Reading a nanobody's grip on a bacterial dehydratase

The target is a bacterial dehydratase, and the sequence shown may be only one domain of it. The binder is a nanobody, a single antibody domain that reaches its target mainly through three loops, CDR1, CDR2 and CDR3. Every structure and effect described here is a model's prediction, and no experiment has tested any of them.

Target sequence: MSEPAPGTVLPALTFGPFSRTLLALYAGVSGDHDPVHIDIDFAREAGLPDVFAHGMLSFGVLSRVVTRWSGMACLRSFRARFVSITHVHDLITCRGTVTEYLDEAGERRARIDLVVTAQDGRTTLTGEAVVAVDGFRDPPA

Starting nanobody: QVQLQESGGGLVQAGGSLRLSCAASGSTFIIERMGWYRQAPGKQREFVAISYGDDKFYAGSVKGRFTISRDNAKNTVYLQMNSLEPEDTAVYYCNVKIEGYEYWGQGTQVTVSA

Here is the predicted structure of the unmutated complex.
Amino acid sequence: MSEPAPGTVLPALTFGPFSRTLLALYAGVSGDHDPVHIDIDFAREAGLPDVFAHGMLSFGVLSRVVTRWSGMACLRSFRARFVSITHVHDLITCRGTVTEYLDEAGERRARIDLVVTAQDGRTTLTGEAVVAVDGFRDPPA
Amino acid sequence: QVQLQESGGGLVQAGGSLRLSCAASGSTFIIERMGWYRQAPGKQREFVAISYGDDKFYAGSVKGRFTISRDNAKNTVYLQMNSLEPEDTAVYYCNVKIEGYEYWGQGTQVTVSA
Repeated sequence: MSEPAPGTVLPALTFGPFSRTLLALYAGVSGDHDPVHIDIDFAREAGLPDVFAHGMLSFGVLSRVVTRWSGMACLRSFRARFVSITHVHDLITCRGTVTEYLDEAGERRARIDLVVTAQDGRTTLTGEAVVAVDGFRDPPA
Repeated sequence: QVQLQESGGGLVQAGGSLRLSCAASGSTFIIERMGWYRQAPGKQREFVAISYGDDKFYAGSVKGRFTISRDNAKNTVYLQMNSLEPEDTAVYYCNVKIEGYEYWGQGTQVTVSA
């Protein structure tokens, strides 16, 4: 089995814009009715310029960089830190980079550093995933 | 289950300082928001300060006097309250949003005497 070298960049995932319609639909389906995501008057009273995206929406999008690469069955851990808000109408790009290989629980695994950036260069999320080696996309035989 | 532990309130003279803390515990999770609201007797609960990661927002009445900060390793938010005024007297409630769910602390009394 061929493993990607450390430093290998997974295919990026661009998502958005985070339209007001998307935020409203996500609020409904997720059950996260926090008014900072829905009600512009409430958001402005809380000191924000406008409504903004749910953090868990961006988290879910970020996870797809890893799961579409390795498959869900190979995912061993996935964690993220919420760094800054994703504003209404932002576009985000999710990136993953293989940083090292490790042996854990009798299994060879890869650690992947994750980052989400908005169109203006702001970092919105950082994270880490650990996946089993045989879940990586099709290395040469 | 998420549990919130608040501390740091008390009685202080005008011009003094207090530091509130609120620690979230229970499990490994993604914290979207940590911050503070307050409620004075007979008043509506009002926004004080909130951290969305590195993005920090303050009510106009506290801007320049209060500073919110986080210790991510301890999942703890702090509110440094300087130049306290009698109008800051209130019960301060920790507010956190974790994995889409909102949690409130039980409240911490802050009393500023003239």

In the starting model, all three loops touch the target. In CDR1, the binder's Ile30 rests against the target's Met56 and Phe59, Glu32 hydrogen-bonds to the backbone of Gly55 and Met56 despite lying near the like-charged Asp32, and Arg33 forms a salt bridge with Asp34. In CDR2, Tyr52 and Phe57 cover a nonpolar patch that includes the target's Leu48, Phe52, Phe82 and Ile85. Beside them, Asp54 pairs backbone to backbone with Val83, and the Asp55 side chain hydrogen-bonds to the backbone of Ile85. In CDR3, Lys97 forms salt bridges with the target's Asp32 and Asp34, while Glu102 sits near Asp34 with the same charge. This design is the first baseline.

What happens with I30L/D55Y/G100Y, one replacement in each CDR? This candidate is predicted to bind far more weakly, so the baseline stays. The model offers no reliable placement for it, so no new contacts can be read. Asp55's hydrogen bond to Ile85 may be missed, but the three replacements can't be separated.

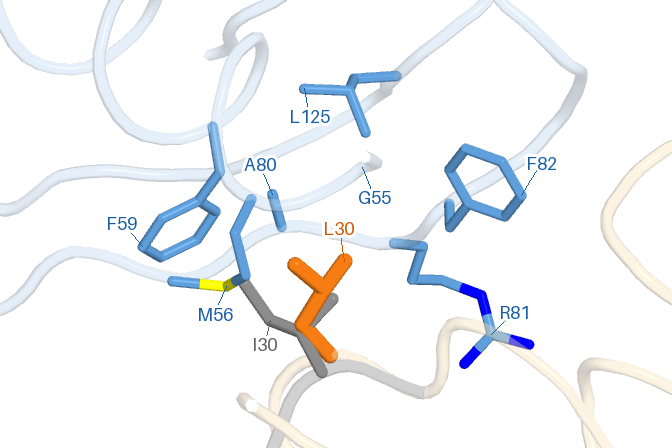
Close-up of I30L, with the old side chain gray, the new one orange and the target's residues, including Met56, Phe59 and Phe82, blue. The close-ups each come from a single predicted structure, whose polar contacts are dashed; the text follows the consensus of the predictions, so the two can differ.

What if only CDR1 changes, through E32V? The result is a large predicted loss, and the baseline is kept. Glu32 had been hydrogen-bonding to the target's backbone at Gly55 and Met56. Valine can't make that bond, which may be the cost, though again the model gives no dependable pose to check.

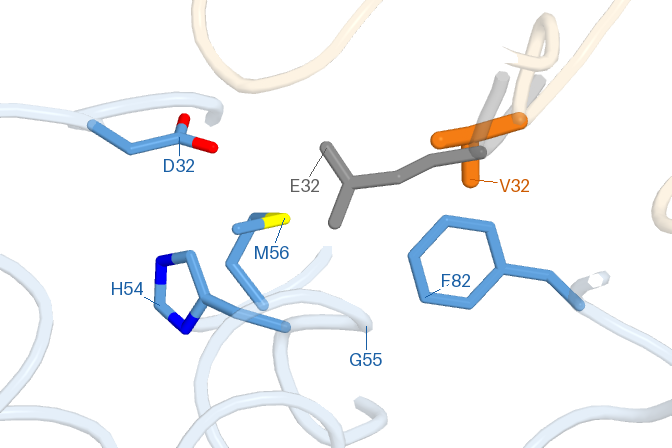
Close-up of E32V beside the target's Asp32, Gly55, Met56 and Phe82.

How does I31L/G53P/D55N/E99D fare, with replacements in all three loops? It is predicted to bind far worse, and the baseline stands. Pro53 presses on the target's Phe82 and Val83, but the neighboring Asp54 loses its backbone pairing with Val83. Asn55 still meets Ile85 without the hydrogen bond, and Asp99 touches Met56 only lightly. Stiff proline may disturb the loop, though the other replacements could share the blame.

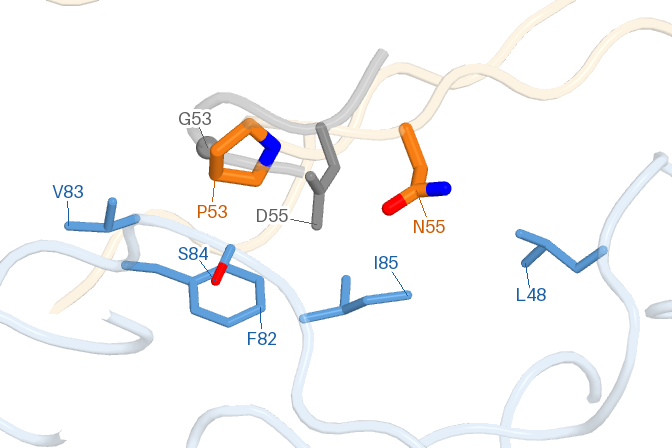
Close-up of G53P and D55N near the target's Phe82, Val83, Ser84 and Ile85.

Now take I30L/D54E/E102Q, again spread over the three loops: which way does it go? This candidate is predicted to bind more tightly, and it becomes the new baseline. Leu30 reaches Ala80 and Phe82 as well as Met56 and Phe59. Glu54 keeps the backbone pairing and adds side-chain contact with Val83, while Gln102 removes a like charge near Asp34. The wider nonpolar contact may help, but no single replacement can claim the gain.

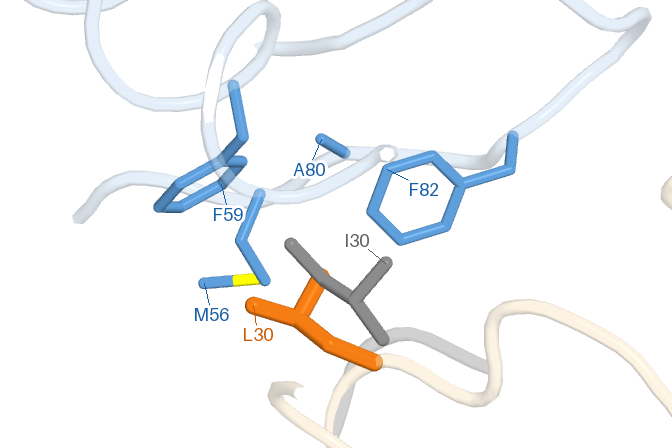
Close-up of I30L against the target's Met56, Phe59, Ala80 and Phe82.

From that baseline, what does E54D/K56L/K97L/Q102E do? The model predicts a large loss, so nothing carries forward. Lys97 in CDR3 had bridged Asp32 and Asp34 and hydrogen-bonded to His37; Leu97 has no steady contact. Losing a positive charge opposite two acids is a likely reason, although three other replacements came with it. Residue 56 has no steady contact before or after.

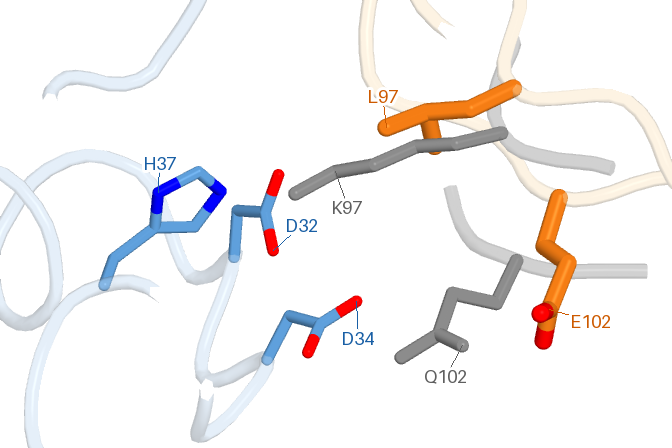
Close-up of K97L and Q102E near the target's Asp32, Asp34 and His37.

What about Y52E/D55Y/Y58K/G100S, mostly in CDR2? It is predicted to bind far more weakly, and the baseline remains. Tyr55 gains plenty, touching Leu48, Phe52 and Ile85 and hydrogen-bonding to His87. Yet Glu52 loses Phe82, and Glu54 gives up its backbone pairing with Val83. A charged side chain probably suits the nonpolar patch under residue 52 poorly, but the replacements are not isolated.

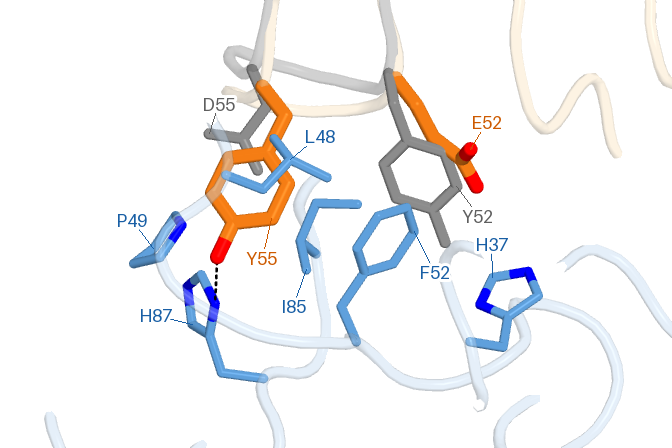
Close-up of Y52E and D55Y, with the old binder laid onto the new pose, near the target's Phe52, Ile85 and His87.

Can a single small replacement in CDR2, G53S, matter? It brings a large predicted loss, and the baseline is unchanged. Ser53 makes fuller contact with Val83 than glycine did, but the adjacent Glu54 loses its backbone hydrogen bond to that same residue. Even a small side chain here may be enough to shift the loop.

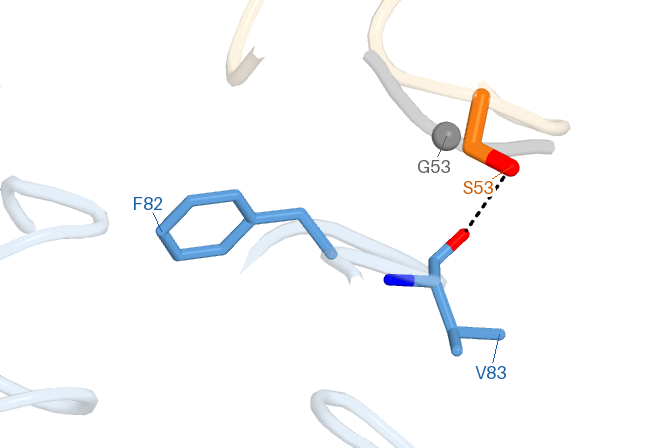
Close-up of G53S beside the target's Phe82 and Val83.

Suppose position 53 takes a large ring instead, in G53F/E99Y/Q102H? This candidate is predicted to bind far worse, so the baseline holds. Phe53 lies on Phe82 and Val83, and Tyr99 meets Met56 more fully. Still, the backbone pairing of Glu54 disappears, as does Asp55's contact with Ser84. The added bulk at 53 may be responsible, though this candidate can't prove it.

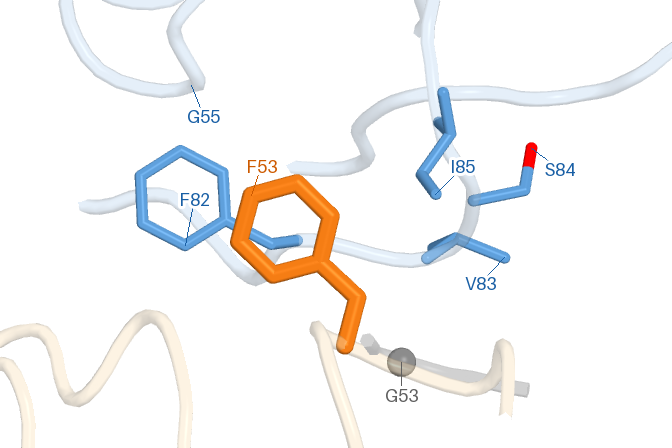
Close-up of G53F near the target's Phe82, Val83, Ser84 and Ile85.

What does Q102E do alone, restoring the original acid in CDR3? Predicted binding is about the same, and the baseline stays. Gln102 touched the target's Asp34 only lightly, and Glu102 has no steady contact at all. With so little contact at stake, a small effect is unsurprising.

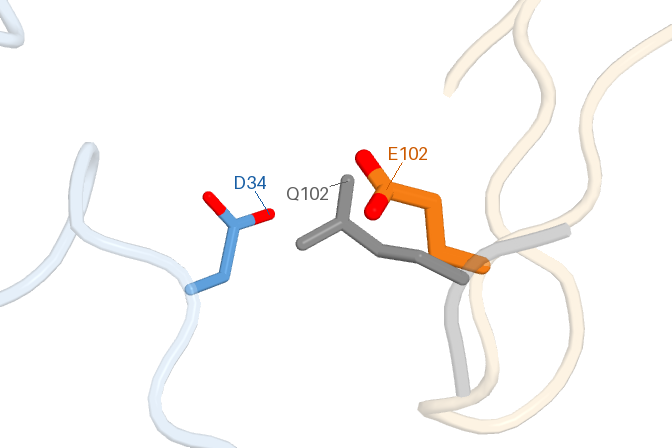
Close-up of Q102E beside the target's Asp34.

And L30I/Y52D/D55G, which touches CDR1 and CDR2? A large predicted loss follows, and the baseline is retained. Ile30 keeps Phe59 and Phe82 but not Met56 or Ala80. Asp52 holds only Ile85, losing Phe52 and Phe82, and Gly55 has no side chain to hydrogen-bond to Ile85. Trading an aromatic ring for a charge on a nonpolar patch is a plausible part of the cost.

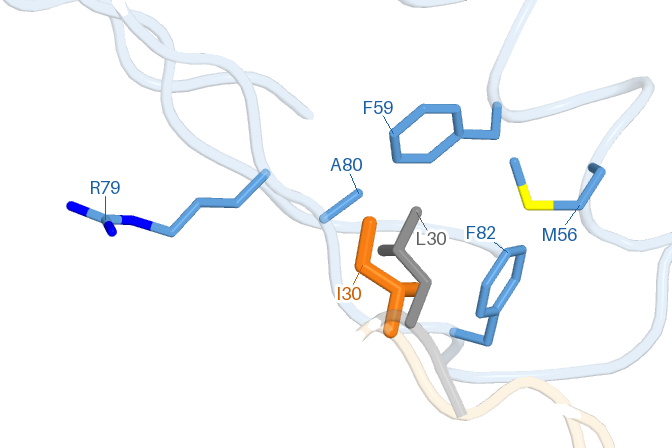
Close-up of L30I near the target's Met56, Phe59, Ala80 and Phe82.

How does residue 102 respond to Q102H? This candidate is predicted to bind about equally well, so the baseline is not replaced. His102 gains a hydrogen bond to Asp34, and the binder's Phe29 settles against Arg79. The contacts don't explain why these additions bring no predicted gain.

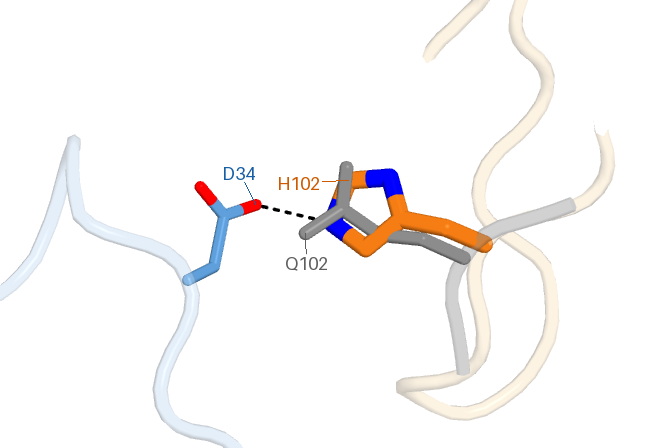
Close-up of Q102H beside the target's Asp34.

What comes of I31L/G53H/F57M? It is predicted to bind more weakly, and the baseline survives. His53 hydrogen-bonds to the backbone of Phe82, and Met57 touches Ala46, Leu48 and Phe52 but leaves Ile85. Meanwhile Glu54 loses its pairing with Val83, and Asp55 loses both Ser84 and its hydrogen bond to Ile85. Those losses may outweigh the new contacts.

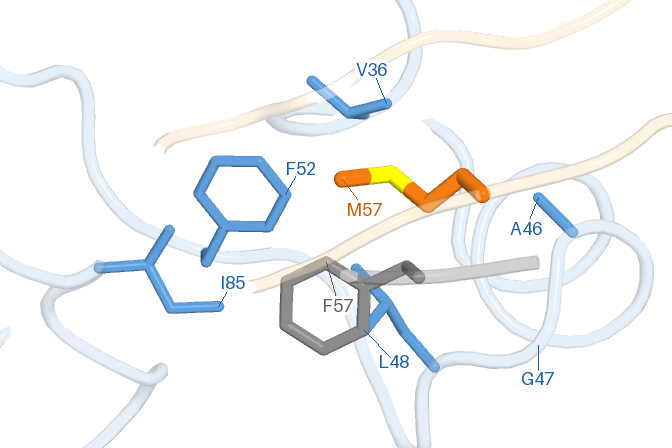
Close-up of F57M among the target's Ala46, Leu48, Phe52 and Ile85.

Does E32N/F57I/Y58W move the prediction? Hardly: predicted binding is about the same, and the baseline stays. Asn32 keeps Phe82 but loses the hydrogen bond to Gly55, perhaps offset by relief from the like charge of Asp32. Ile57 still covers Leu48 and Ile85, and residue 58 has no steady contact either way.

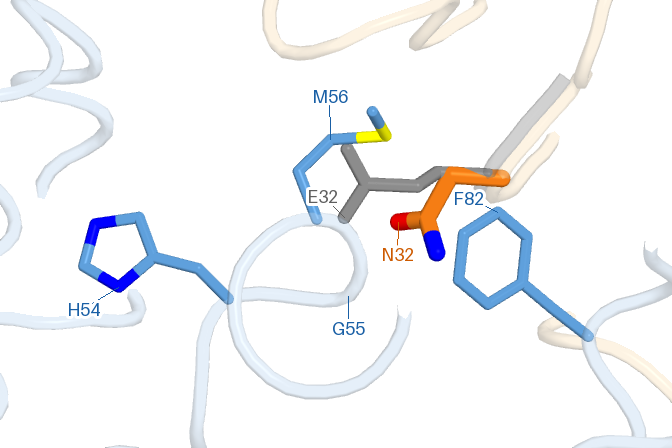
Close-up of E32N near the target's Gly55, Met56 and Phe82.

What of F57L/I98V/E99A/Y101Q, centered on CDR3? The model predicts a gain, and all four replacements enter the new baseline. Leu57 preserves the contacts with Leu48 and Ile85, the framework's Phe47 now reaches Leu48, and Ala99 sits more fully against Met56. Removing a charge beside that nonpolar side chain may help, but the credit is shared. Residues 98 and 101 have no steady contacts.

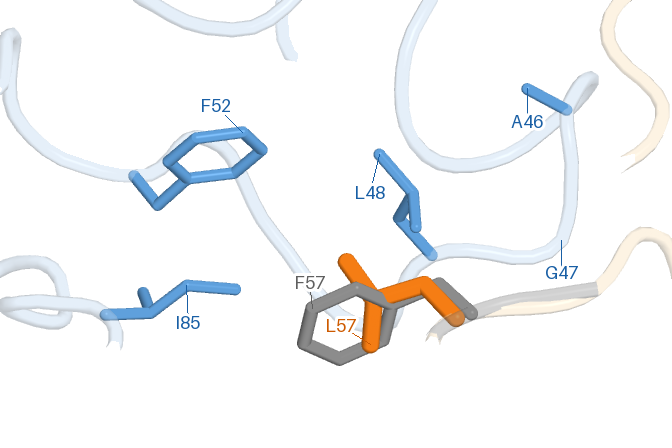
Close-up of F57L against the target's Ala46, Leu48, Phe52 and Ile85.

Then what does L30T/E32L/L57W/A59I do? It is predicted to bind far more weakly, leaving the baseline in place. Thr30 gains a hydrogen bond to the backbone of Ala80 but leaves Met56 and Phe59. Leu32 can't replace Glu32's hydrogen bonds, and Ala99 loses Met56. Swapping nonpolar for polar at 30, and the reverse at 32, may both hurt.

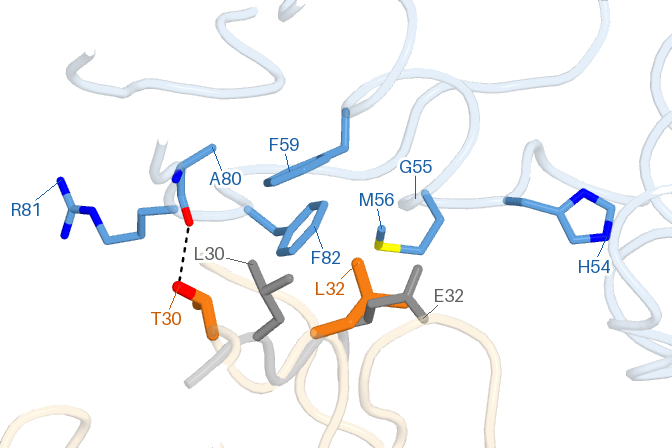
Close-up of L30T and E32L near the target's Gly55, Met56, Phe59, Ala80 and Phe82.

Last, what if R33Y is made alone in CDR1? This candidate is predicted to bind better and becomes the baseline. Arg33's salt bridge with Asp34 gives way to a hydrogen bond from Tyr33, and the framework's Tyr37 now meets Phe42. Since Lys97 already supplies a positive charge to Asp34, a neutral partner may be enough at 33.

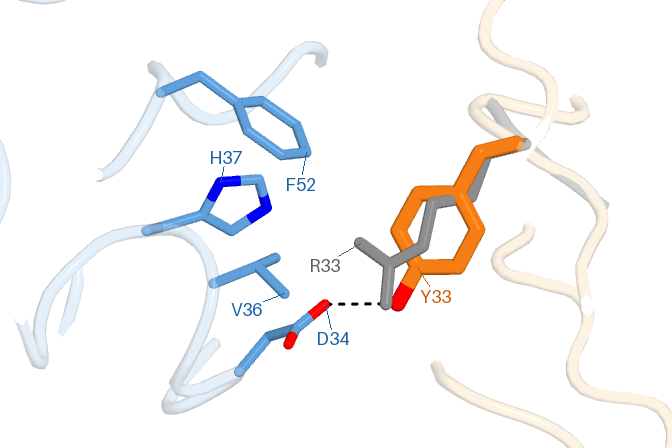
Close-up of R33Y near the target's Asp34, His37 and Phe52.

This last candidate is the best overall, and it is predicted to bind far more tightly than the starting design. It carries I30L/R33Y/D54E/F57L/I98V/E99A/Y101Q/E102Q.

Final nanobody: QVQLQESGGGLVQAGGSLRLSCAASGSTFLIEYMGWYRQAPGKQREFVAISYGEDKLYAGSVKGRFTISRDNAKNTVYLQMNSLEPEDTAVYYCNVKVAGQQYWGQGTQVTVSA

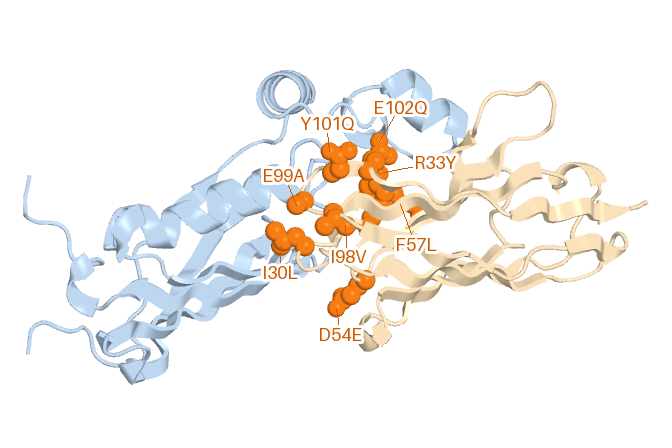
The whole final complex, with the target pale blue, the binder pale orange and the side chains that differ from the start shown as orange spheres.

What, then, does this target want from a binder? The predictions favor a nonpolar CDR2 surface over Leu48, Phe52, Phe82 and Ile85. Tyr52 serves there, and acids at 52 appear only in losing candidates. At 57, leucine sits in the best design and isoleucine seems tolerated, while methionine and tryptophan occur only in losing combinations.

Glycine at 53 deserves the most care. Proline, serine, phenylalanine and histidine all coincide with predicted losses and a lost backbone pairing at 54, and serine does so alone. Next to it, Asp55 is best kept for its hydrogen bond to Ile85, since every candidate that replaces it loses, though never in isolation.

In CDR1, leucine at 30 suits the nonpolar surface around Met56 and Phe59, though its own share is unproven. Position 32 favors a polar side chain: valine alone is costly, while asparagine is tolerated in combination. Tyrosine at 33 is the clearest single gain.

In CDR3, Lys97 should probably stay to face Asp32 and Asp34. A small nonpolar residue at 99 looks suitable beside Met56, with the credit still shared. Position 102 is forgiving, so it is a poor place to look for large gains. Above all, a new contact is not enough if it costs the loop its existing hydrogen bonds.